Designing a minibinder for DNA polymerase III subunit chi

This site on DNA polymerase III subunit chi poses a mixed chemical problem. Acidic side chains lie beside a hydrophobic helical patch and a loop with exposed backbone, so a binder must cover greasy surface while accommodating charges and hydrogen-bonding groups.

Target sequence: MSKSPLEIRFYHLITTPLEKALPKLLEKIIAQGRRVLILTDSEEQTESLAIQLWTYHPNAFLPHGTHKDGHEKEQPIFLTSLEENPNDAEILIVLNGKHPKFIETFKQVFYVFEDMESTKKTSAAELWENYQSKPYLLSYWMQKSDGSWEKTKEKTS

Starting binder, a helical protein of 91 residues: MTEEEIEKMNVDELLKEIKKLMKEIADLAKKLDKEIRMEFYHGILSLKSEVQLAMMRYGDDDPKMRRIMKRVVREYLKMKKEAEEKVKEAQ

Computed backbone of the complex, before any changes:
């Protein structure tokens, strides 16, 4: 029995900034009991986001780790700028707009980027085309002006 | 905020104060050069790590929880004063 194909989603943010969209996505994933790795642009983004994940809402609790925290296997959410998987995550969130070499070790991959990030937007279009020849399930989601999501294209086979 | 005020806070109040201080320090640090800003971010996350570990290990009524959180509030208050001084020097 072959493994399920890798699912890749592109989340193109229009109206919601990353720092507001990311915690909501993580809340849904954690509610499902799944573990997430977040691949960032830089050490600075890693640490800034880690602070934001603790401070975005006074009543929220999203336990997460970076290399500073240790206890990697206990972290449901792990943030890093390096291609590593210390918390054995099955979901990868890619914020740096680049194809990670270890992409096939995950069950789901989400490319998340803001419309104003023109380099990442261009890279997403190139990745979409490059992935057409792969046995991946693809979908591209654009945020509408009212904040809801619309699937604008997909590859189901 | 006074030491007396800290000693009277329960776990919920302490956690909200911790989150408020984390944000205030991070916002101050954004006004500073990258090297100094990253030092503040590292400090914020080190203390947050202690609180998060306590929350994953202890119940709210465990005296270790309140003790850790009060210490972290004191450390963040010190860090906030340091950040404020650095911002003033940079302006």
């Amino acid at each position: 029995m072959s493994k399920s194909p890798l699912e890749i989603r592109f989340y193109h943010l229009i109206t919601t900034p990353l720092e507001k969209a990311l915690p909501k996505l993580l809340e849904k994933i954690i509610a499902q009991g799944r573990r997430v790795l977040i691949l960032t642009d830089s050490e600075e983004q890693t640490e800034s986001l880690a602070i934001q994940l603790w401070t975005y809402h006074p009543n929220a609790f999203l336990p997460h780790g970076t290399h500073k925290d240790g206890h990697e296997k206990e972290q449901p959410i792990f943030l890093t700028s390096l291609e590593e998987n210390p918390n054995d995550a099955e979901i990868l969130i890619v914020l740096n707009g680049k194809h990670p070499k270890f992409i096939e070790t995950f069950k789901q991959v989400f490319y998340v980027f803001e419309d104003m990030e023109s380099t990442k937007k261009t890279s997403a279009a190139e990745l979409w085309e490059n992935y057409q020849s792969k046995p991946y399930l693809l979908s591209y989601w654009m945020q509408k002006s009212d904040g809801s999501w619309e699937k604008t294209k997909e590859k189901t086979s | 905020m006074t030491e007396e005020e800290i000693e009277k806070m329960n776990v919920d109040e302490l956690l909200k104060e911790i989150k408020k201080l984390m944000k205030e320090i991070a916002d101050l640090a954004k006004k500073l050069d990258k090297e100094i800003r990253m030092e503040f971010y590292h400090g914020i996350l080190s203390l947050k790590s202690e609180v998060q570990l306590a929350m994953m290990r202890y119940g709210d009524d465990d005296p270790k929880m309140r003790r850790i959180m009060k210490r972290v509030v004191r450390e963040y208050l010190k860090m906030k004063k340091e950040a404020e001084e650095k911002v003033k020097e940079a302006q």

All structures and binding outcomes here are computed estimates, and none has been measured. Each round applies swaps to the baseline, the best binder so far.

Round 1. Does L15T/L45Y make the binder less sticky toward the target?

Prediction: Yes, far less sticky. Binder Leu15 originally rests on target Trp54, and binder Leu45 on target Glu47, Ala50 and Ile51. The variant cannot be placed reliably. Threonine may offer too little hydrophobic surface, or tyrosine too much bulk.

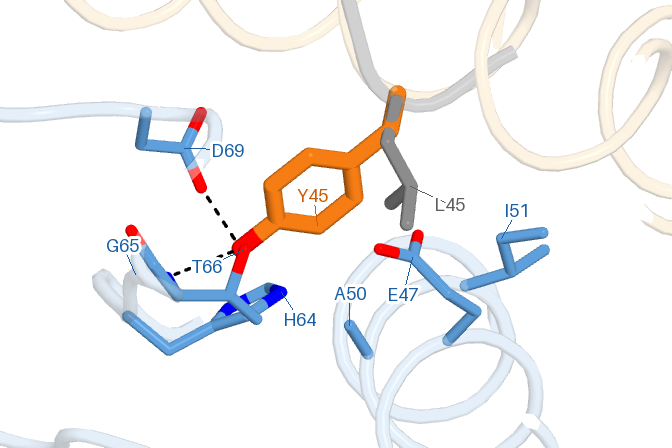
L45Y near target Glu47, Ala50 and Ile51, with the old side chain gray, the new one orange and target residues blue. In every panel, a dashed line is a polar contact in that particular model; some don't hold up in repeat predictions, and the text doesn't count them.

Round 2. What's the binding verdict on K34Q/R37G?

Prediction: Unfavorable, with much weaker binding. Binder Lys34 grazes target Glu44, while binder Arg37 forms a salt bridge with it. No dependable binding arrangement emerges after the swaps, perhaps because both positive charges vanish and glycine loosens the helix.

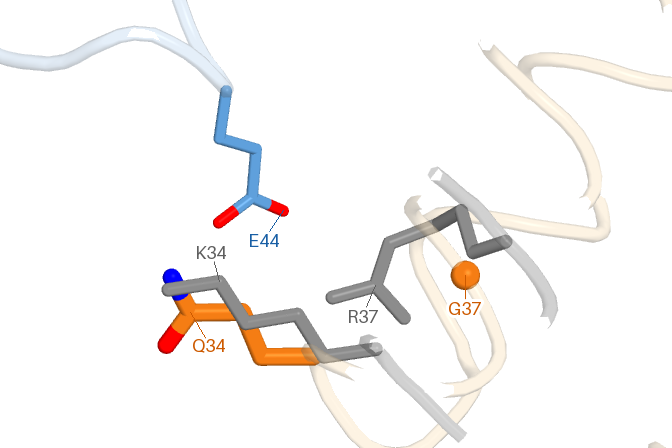
K34Q/R37G beside target Glu44.

Round 3. Should I expect M38K/H42T to leave binding intact, or change it?

Prediction: Change it, greatly for the worse. Binder Met38 lies against target Glu43 and Glu44, and binder His42 hydrogen-bonds to target Glu47 and touches Lys68. Their replacements only brush the target, suggesting that a complementary charge cannot make up for lost fit.

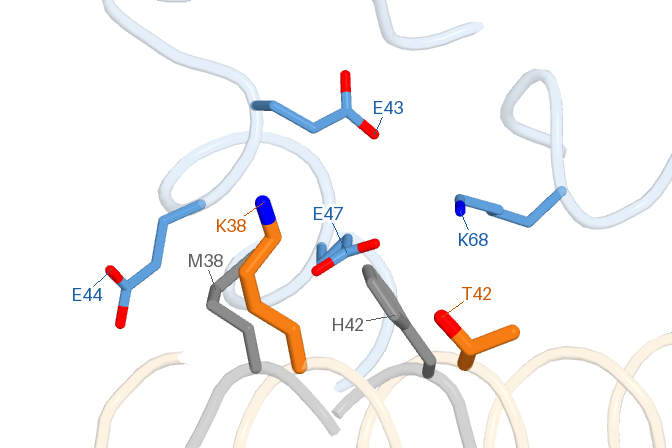
M38K/H42T with target Glu43, Glu44, Glu47 and Lys68.

Round 4. How does R37H/Q52V alter recognition of the target?

Prediction: Recognition worsens sharply. Besides the Arg37 salt bridge, the binder gives up Gln52, which hydrogen-bonds to target Trp54, Gln75 and the His64 backbone while touching Phe61 and Pro63. Valine's side chain cannot make such bonds, though the variant's uncertain placement leaves the cause open.

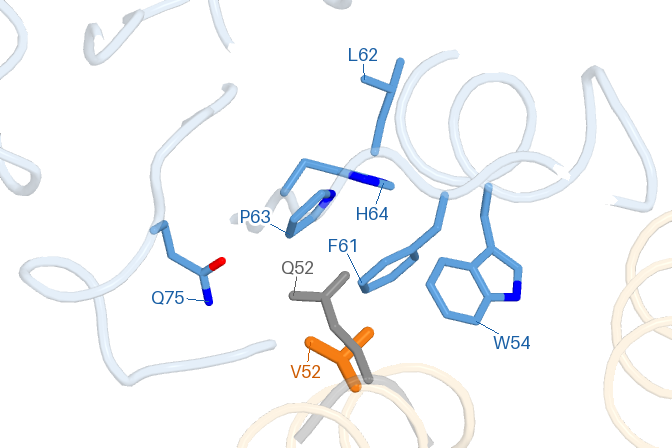
Q52V among target Trp54, Phe61, Pro63, His64 and Gln75.

Round 5. With A26S/M55N, does the binder lose stickiness?

Prediction: Yes, it is less sticky. Binder Ala26 sits against target Ile51, which serine hardly reaches. Binder Met55 covers target Trp54 and Phe61, whereas asparagine finds no stable contact. Small polar groups probably suit these hydrophobic surfaces poorly.

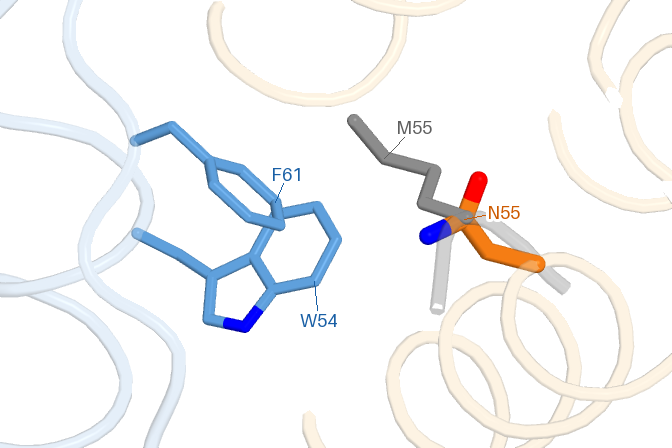
M55N beside target Trp54 and Phe61.

Round 6. What's the verdict on Q52F?

Prediction: Unfavorable, with weaker binding. Binder Gln52's hydrogen bonds disappear, and phenylalanine merely skims target Asp69 and Gln75. Binder Val51 and Met55 also lose touch with target Trp54. Despite its aromatic neighbors, this position seems to need glutamine's slim, polar side chain.

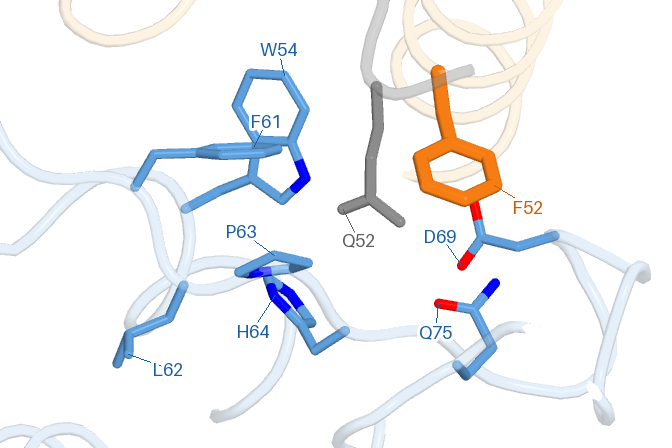
Q52F with target Trp54, Phe61, Asp69 and Gln75.

Round 7. Should I expect binding to stay intact with R37H/R57E?

Prediction: No, it changes much for the worse. Binder Arg37 pairs with target Glu44, and binder Arg57 grazes target His71. The variant has no trustworthy placement. Shorter, mostly neutral histidine is probably a poor partner for Glu44, but the added glutamate may also contribute.

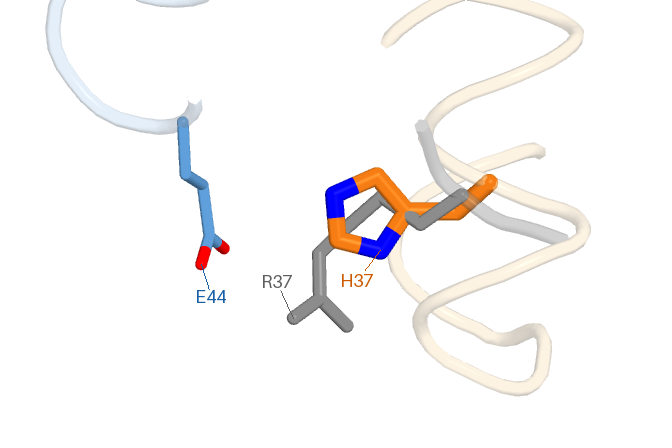
R37H beside target Glu44.

Round 8. How does M22L/S49R affect recognition?

Prediction: Recognition worsens greatly. Binder Met22 lies on target Trp54 and Thr55, and binder Ser49 hydrogen-bonds to target Asp69. How the variant would sit is unclear. Arginine complements aspartate in charge but may not fit serine's space, and leucine lacks methionine's flexibility.

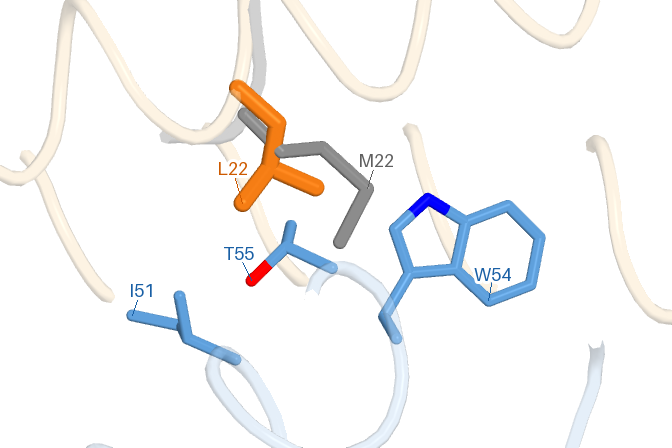
M22L near target Ile51, Trp54 and Thr55.

Round 9. Is the K16F/M22Y binder less sticky?

Prediction: Yes, by a wide margin. Binder Lys16 leans on target Pro58, and binder Met22 on target Trp54 and Thr55. With aromatic rings at both positions, no convincing complex forms in the model. Crowding is plausible, though neither swap can be singled out.

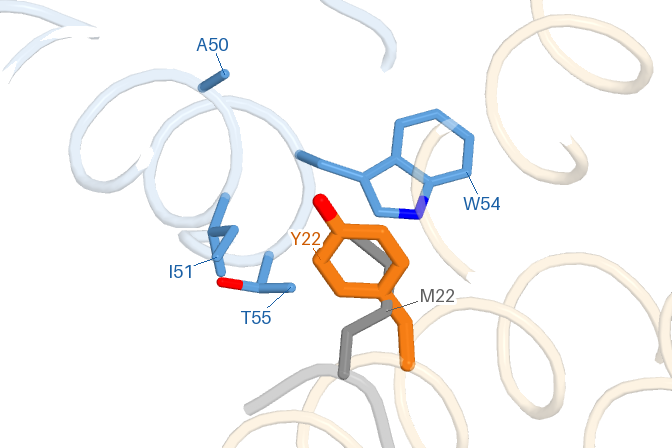
M22Y near target Ala50, Ile51, Trp54 and Thr55.

Round 10. What's the binding verdict on H42D/Y76L?

Prediction: Favorable, with stronger binding. Binder position 42 trades histidine's hydrogen bond to target Glu47 for a salt bridge to target Lys68, although aspartate sits near Glu47's like charge. Binder Gln52 loses its hydrogen bond to target Trp54. Position 76 has no lasting target contact with either residue. The new bridge may explain the gain, but an effect of leucine on the fold is possible. Both swaps enter the baseline.

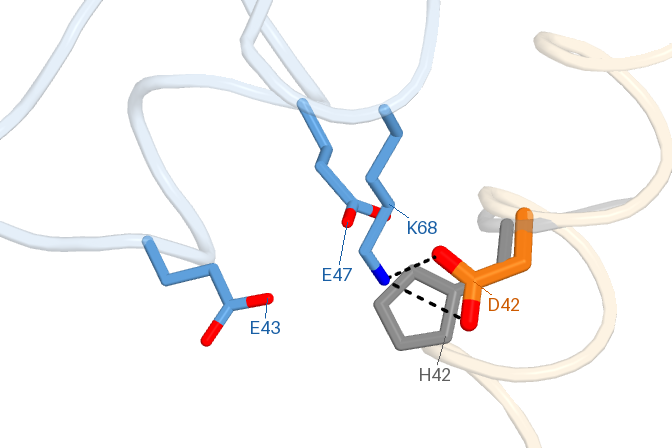
H42D with target Glu43, Glu47 and Lys68.

Round 11. Should I expect I44V/Q52F to preserve binding, or change it?

Prediction: Change it, for the worse. Valine at binder position 44 still touches target Ile51, as isoleucine does. Phenylalanine at 52 retains contact only with target Phe61, forfeiting the hydrogen bonds to His64 and Gln75. Given round 6, Q52F is the likelier cause.

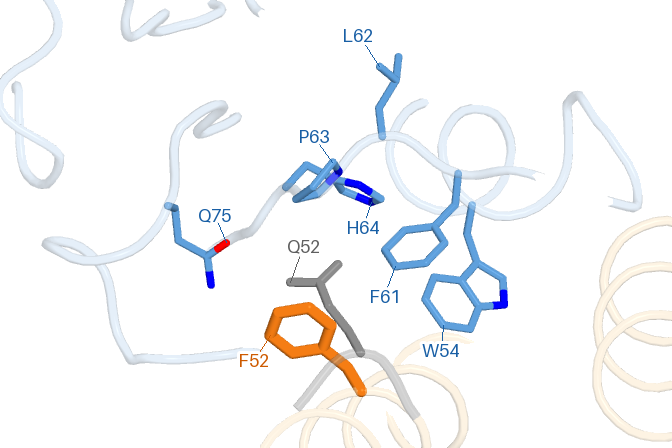
Q52F among target Trp54, Phe61, His64 and Gln75.

Round 12. How does D42E/Q52E alter recognition?

Prediction: Recognition worsens. Binder Glu42 keeps the bridge to target Lys68 and remains near Glu47. Binder Glu52 hydrogen-bonds to target Trp54, but loses the His64 and Gln75 bonds and brings negative charge near Asp69. Glutamine's shape without its neutral amide appears insufficient, although D42E could share the cost.

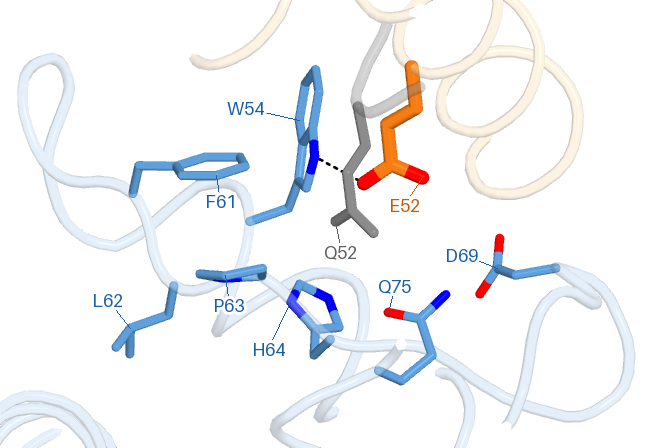
Q52E with target Trp54, His64, Asp69 and Gln75.

Round 13. With L53W, does the binder become less sticky?

Prediction: No, it becomes stickier. Binder Leu53 has no consistent target contact, whereas tryptophan reaches target His71 and Glu74. Its broad ring apparently extends the interface without displacing existing contacts. This single swap joins the baseline.

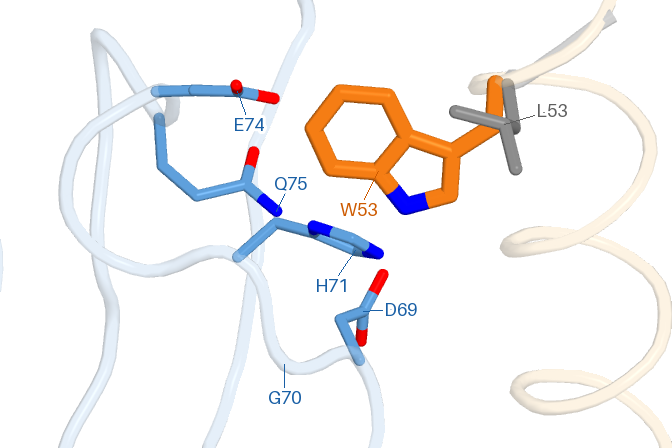
L53W near target His71 and Glu74.

Round 14. What's the verdict on R37K/Q52H?

Prediction: Unfavorable, with far weaker binding. Binder Lys37 preserves the salt bridge to target Glu44. Binder His52 touches target Trp54 and Phe61 but lacks glutamine's hydrogen bonds, and binder Trp53 slips off target Glu74. The contacts point toward Q52H, without clearing R37K.

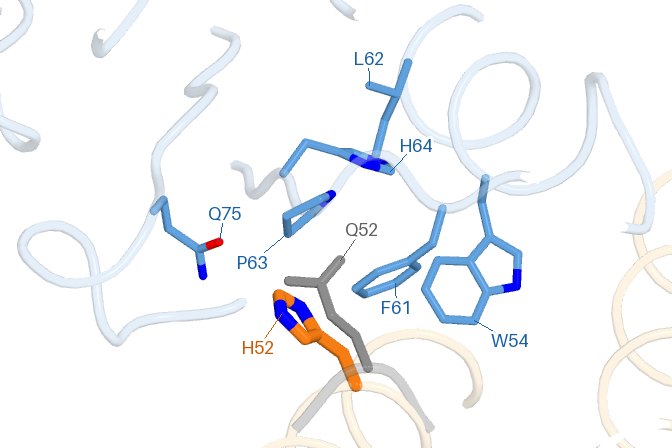
Q52H among target Trp54, Phe61, His64 and Gln75.

Round 15. Should I expect Y41R to leave binding intact?

Prediction: No, binding changes for the worse. Binder Tyr41 spreads across target Glu47, Ser48 and Ile51. Arginine adds a salt bridge to target Glu44 but loses Ser48, and binder Met55 leaves target Trp54. The ring's coverage seems worth more than another charge pair.

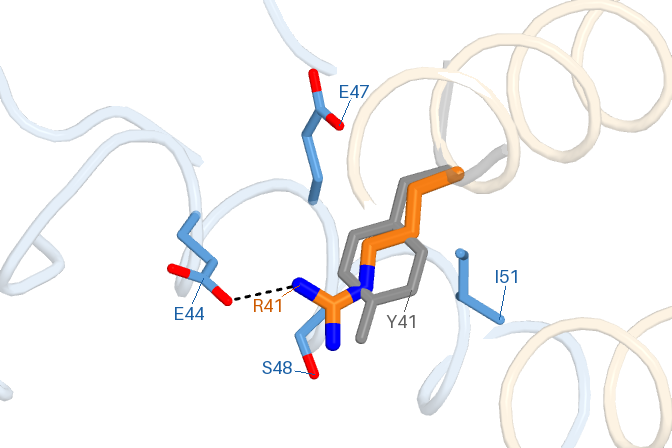
Y41R with target Glu44, Glu47, Ser48 and Ile51.

Round 16. How does K19N/L45R affect recognition?

Prediction: Recognition worsens markedly, leaving no credible placement. Binder Lys19 lies along target Trp54 and hydrogen-bonds to the backbone of His57, Pro58 and Ala60. Asparagine is probably too short to do this, while arginine at binder position 45 would bring charge to the hydrophobic target residues Ala50 and Ile51.

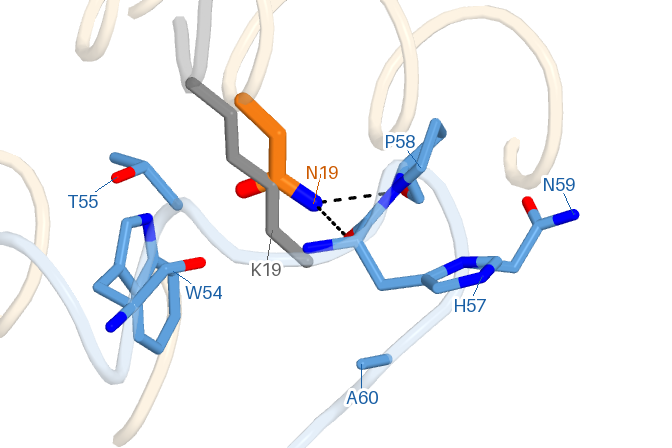
K19N near target Trp54, His57, Pro58 and Ala60.

Round 17. Does K16R/K48A make the binder less sticky?

Prediction: No, stickier. Binder Arg16 touches target Pro58 just as lysine does. Binder Ala48 keeps contact with target Trp54 but gives up lysine's hydrogen bond to the His64 backbone and salt bridge to Asp69. These contacts do not explain the gain, though burying lysine's charge may be costly. Both swaps are kept.

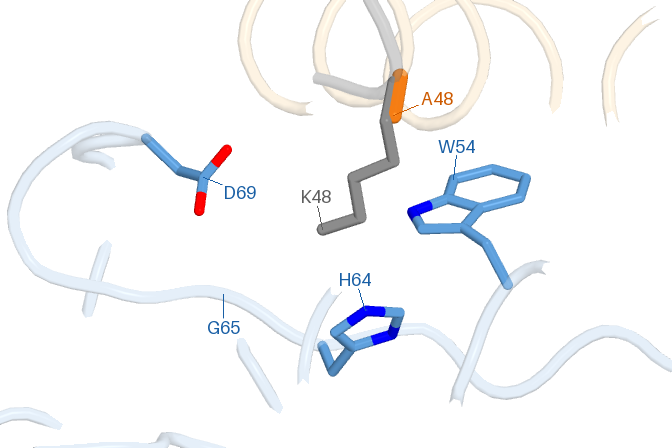
K48A with target Trp54, His64 and Asp69.

The overall best design carries K16R/H42D/K48A/L53W/Y76L. It is predicted to bind far better than the starting binder, with a confidently modelled interface.

Final sequence: MTEEEIEKMNVDELLREIKKLMKEIADLAKKLDKEIRMEFYDGILSLASEVQWAMMRYGDDDPKMRRIMKRVVRELLKMKKEAEEKVKEAQ

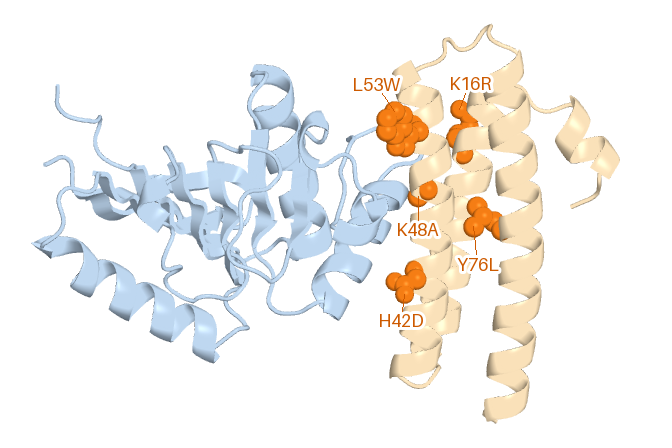
The final complex, with the target pale blue, the binder pale orange and side chains that differ from the start as orange spheres.

So what does this target want? The predictions favor hydrophobic coverage of target Ile51, Trp54 and Phe61, supplied by binder Met22, Tyr41, Ile44, Leu45, Val51 and Met55. For the target's loop backbone, they favor a long lysine at binder position 19 and a neutral glutamine at 52, where every replacement tried appears in a design predicted to bind less well.

Around that center, the favored binder has Arg37 facing target Glu44, Asp42 facing target Lys68, small Ser49 at target Asp69, and broad Trp53 over target His71 and Glu74. Alanine suffices at binder position 48, at least alongside Arg16. Of these choices, only Tyr41, Gln52 and Trp53 are supported by single swaps. The predictions argue against replacing Gln52, putting polar or oversized groups on the hydrophobic patch, and sacrificing close fit for an extra salt bridge.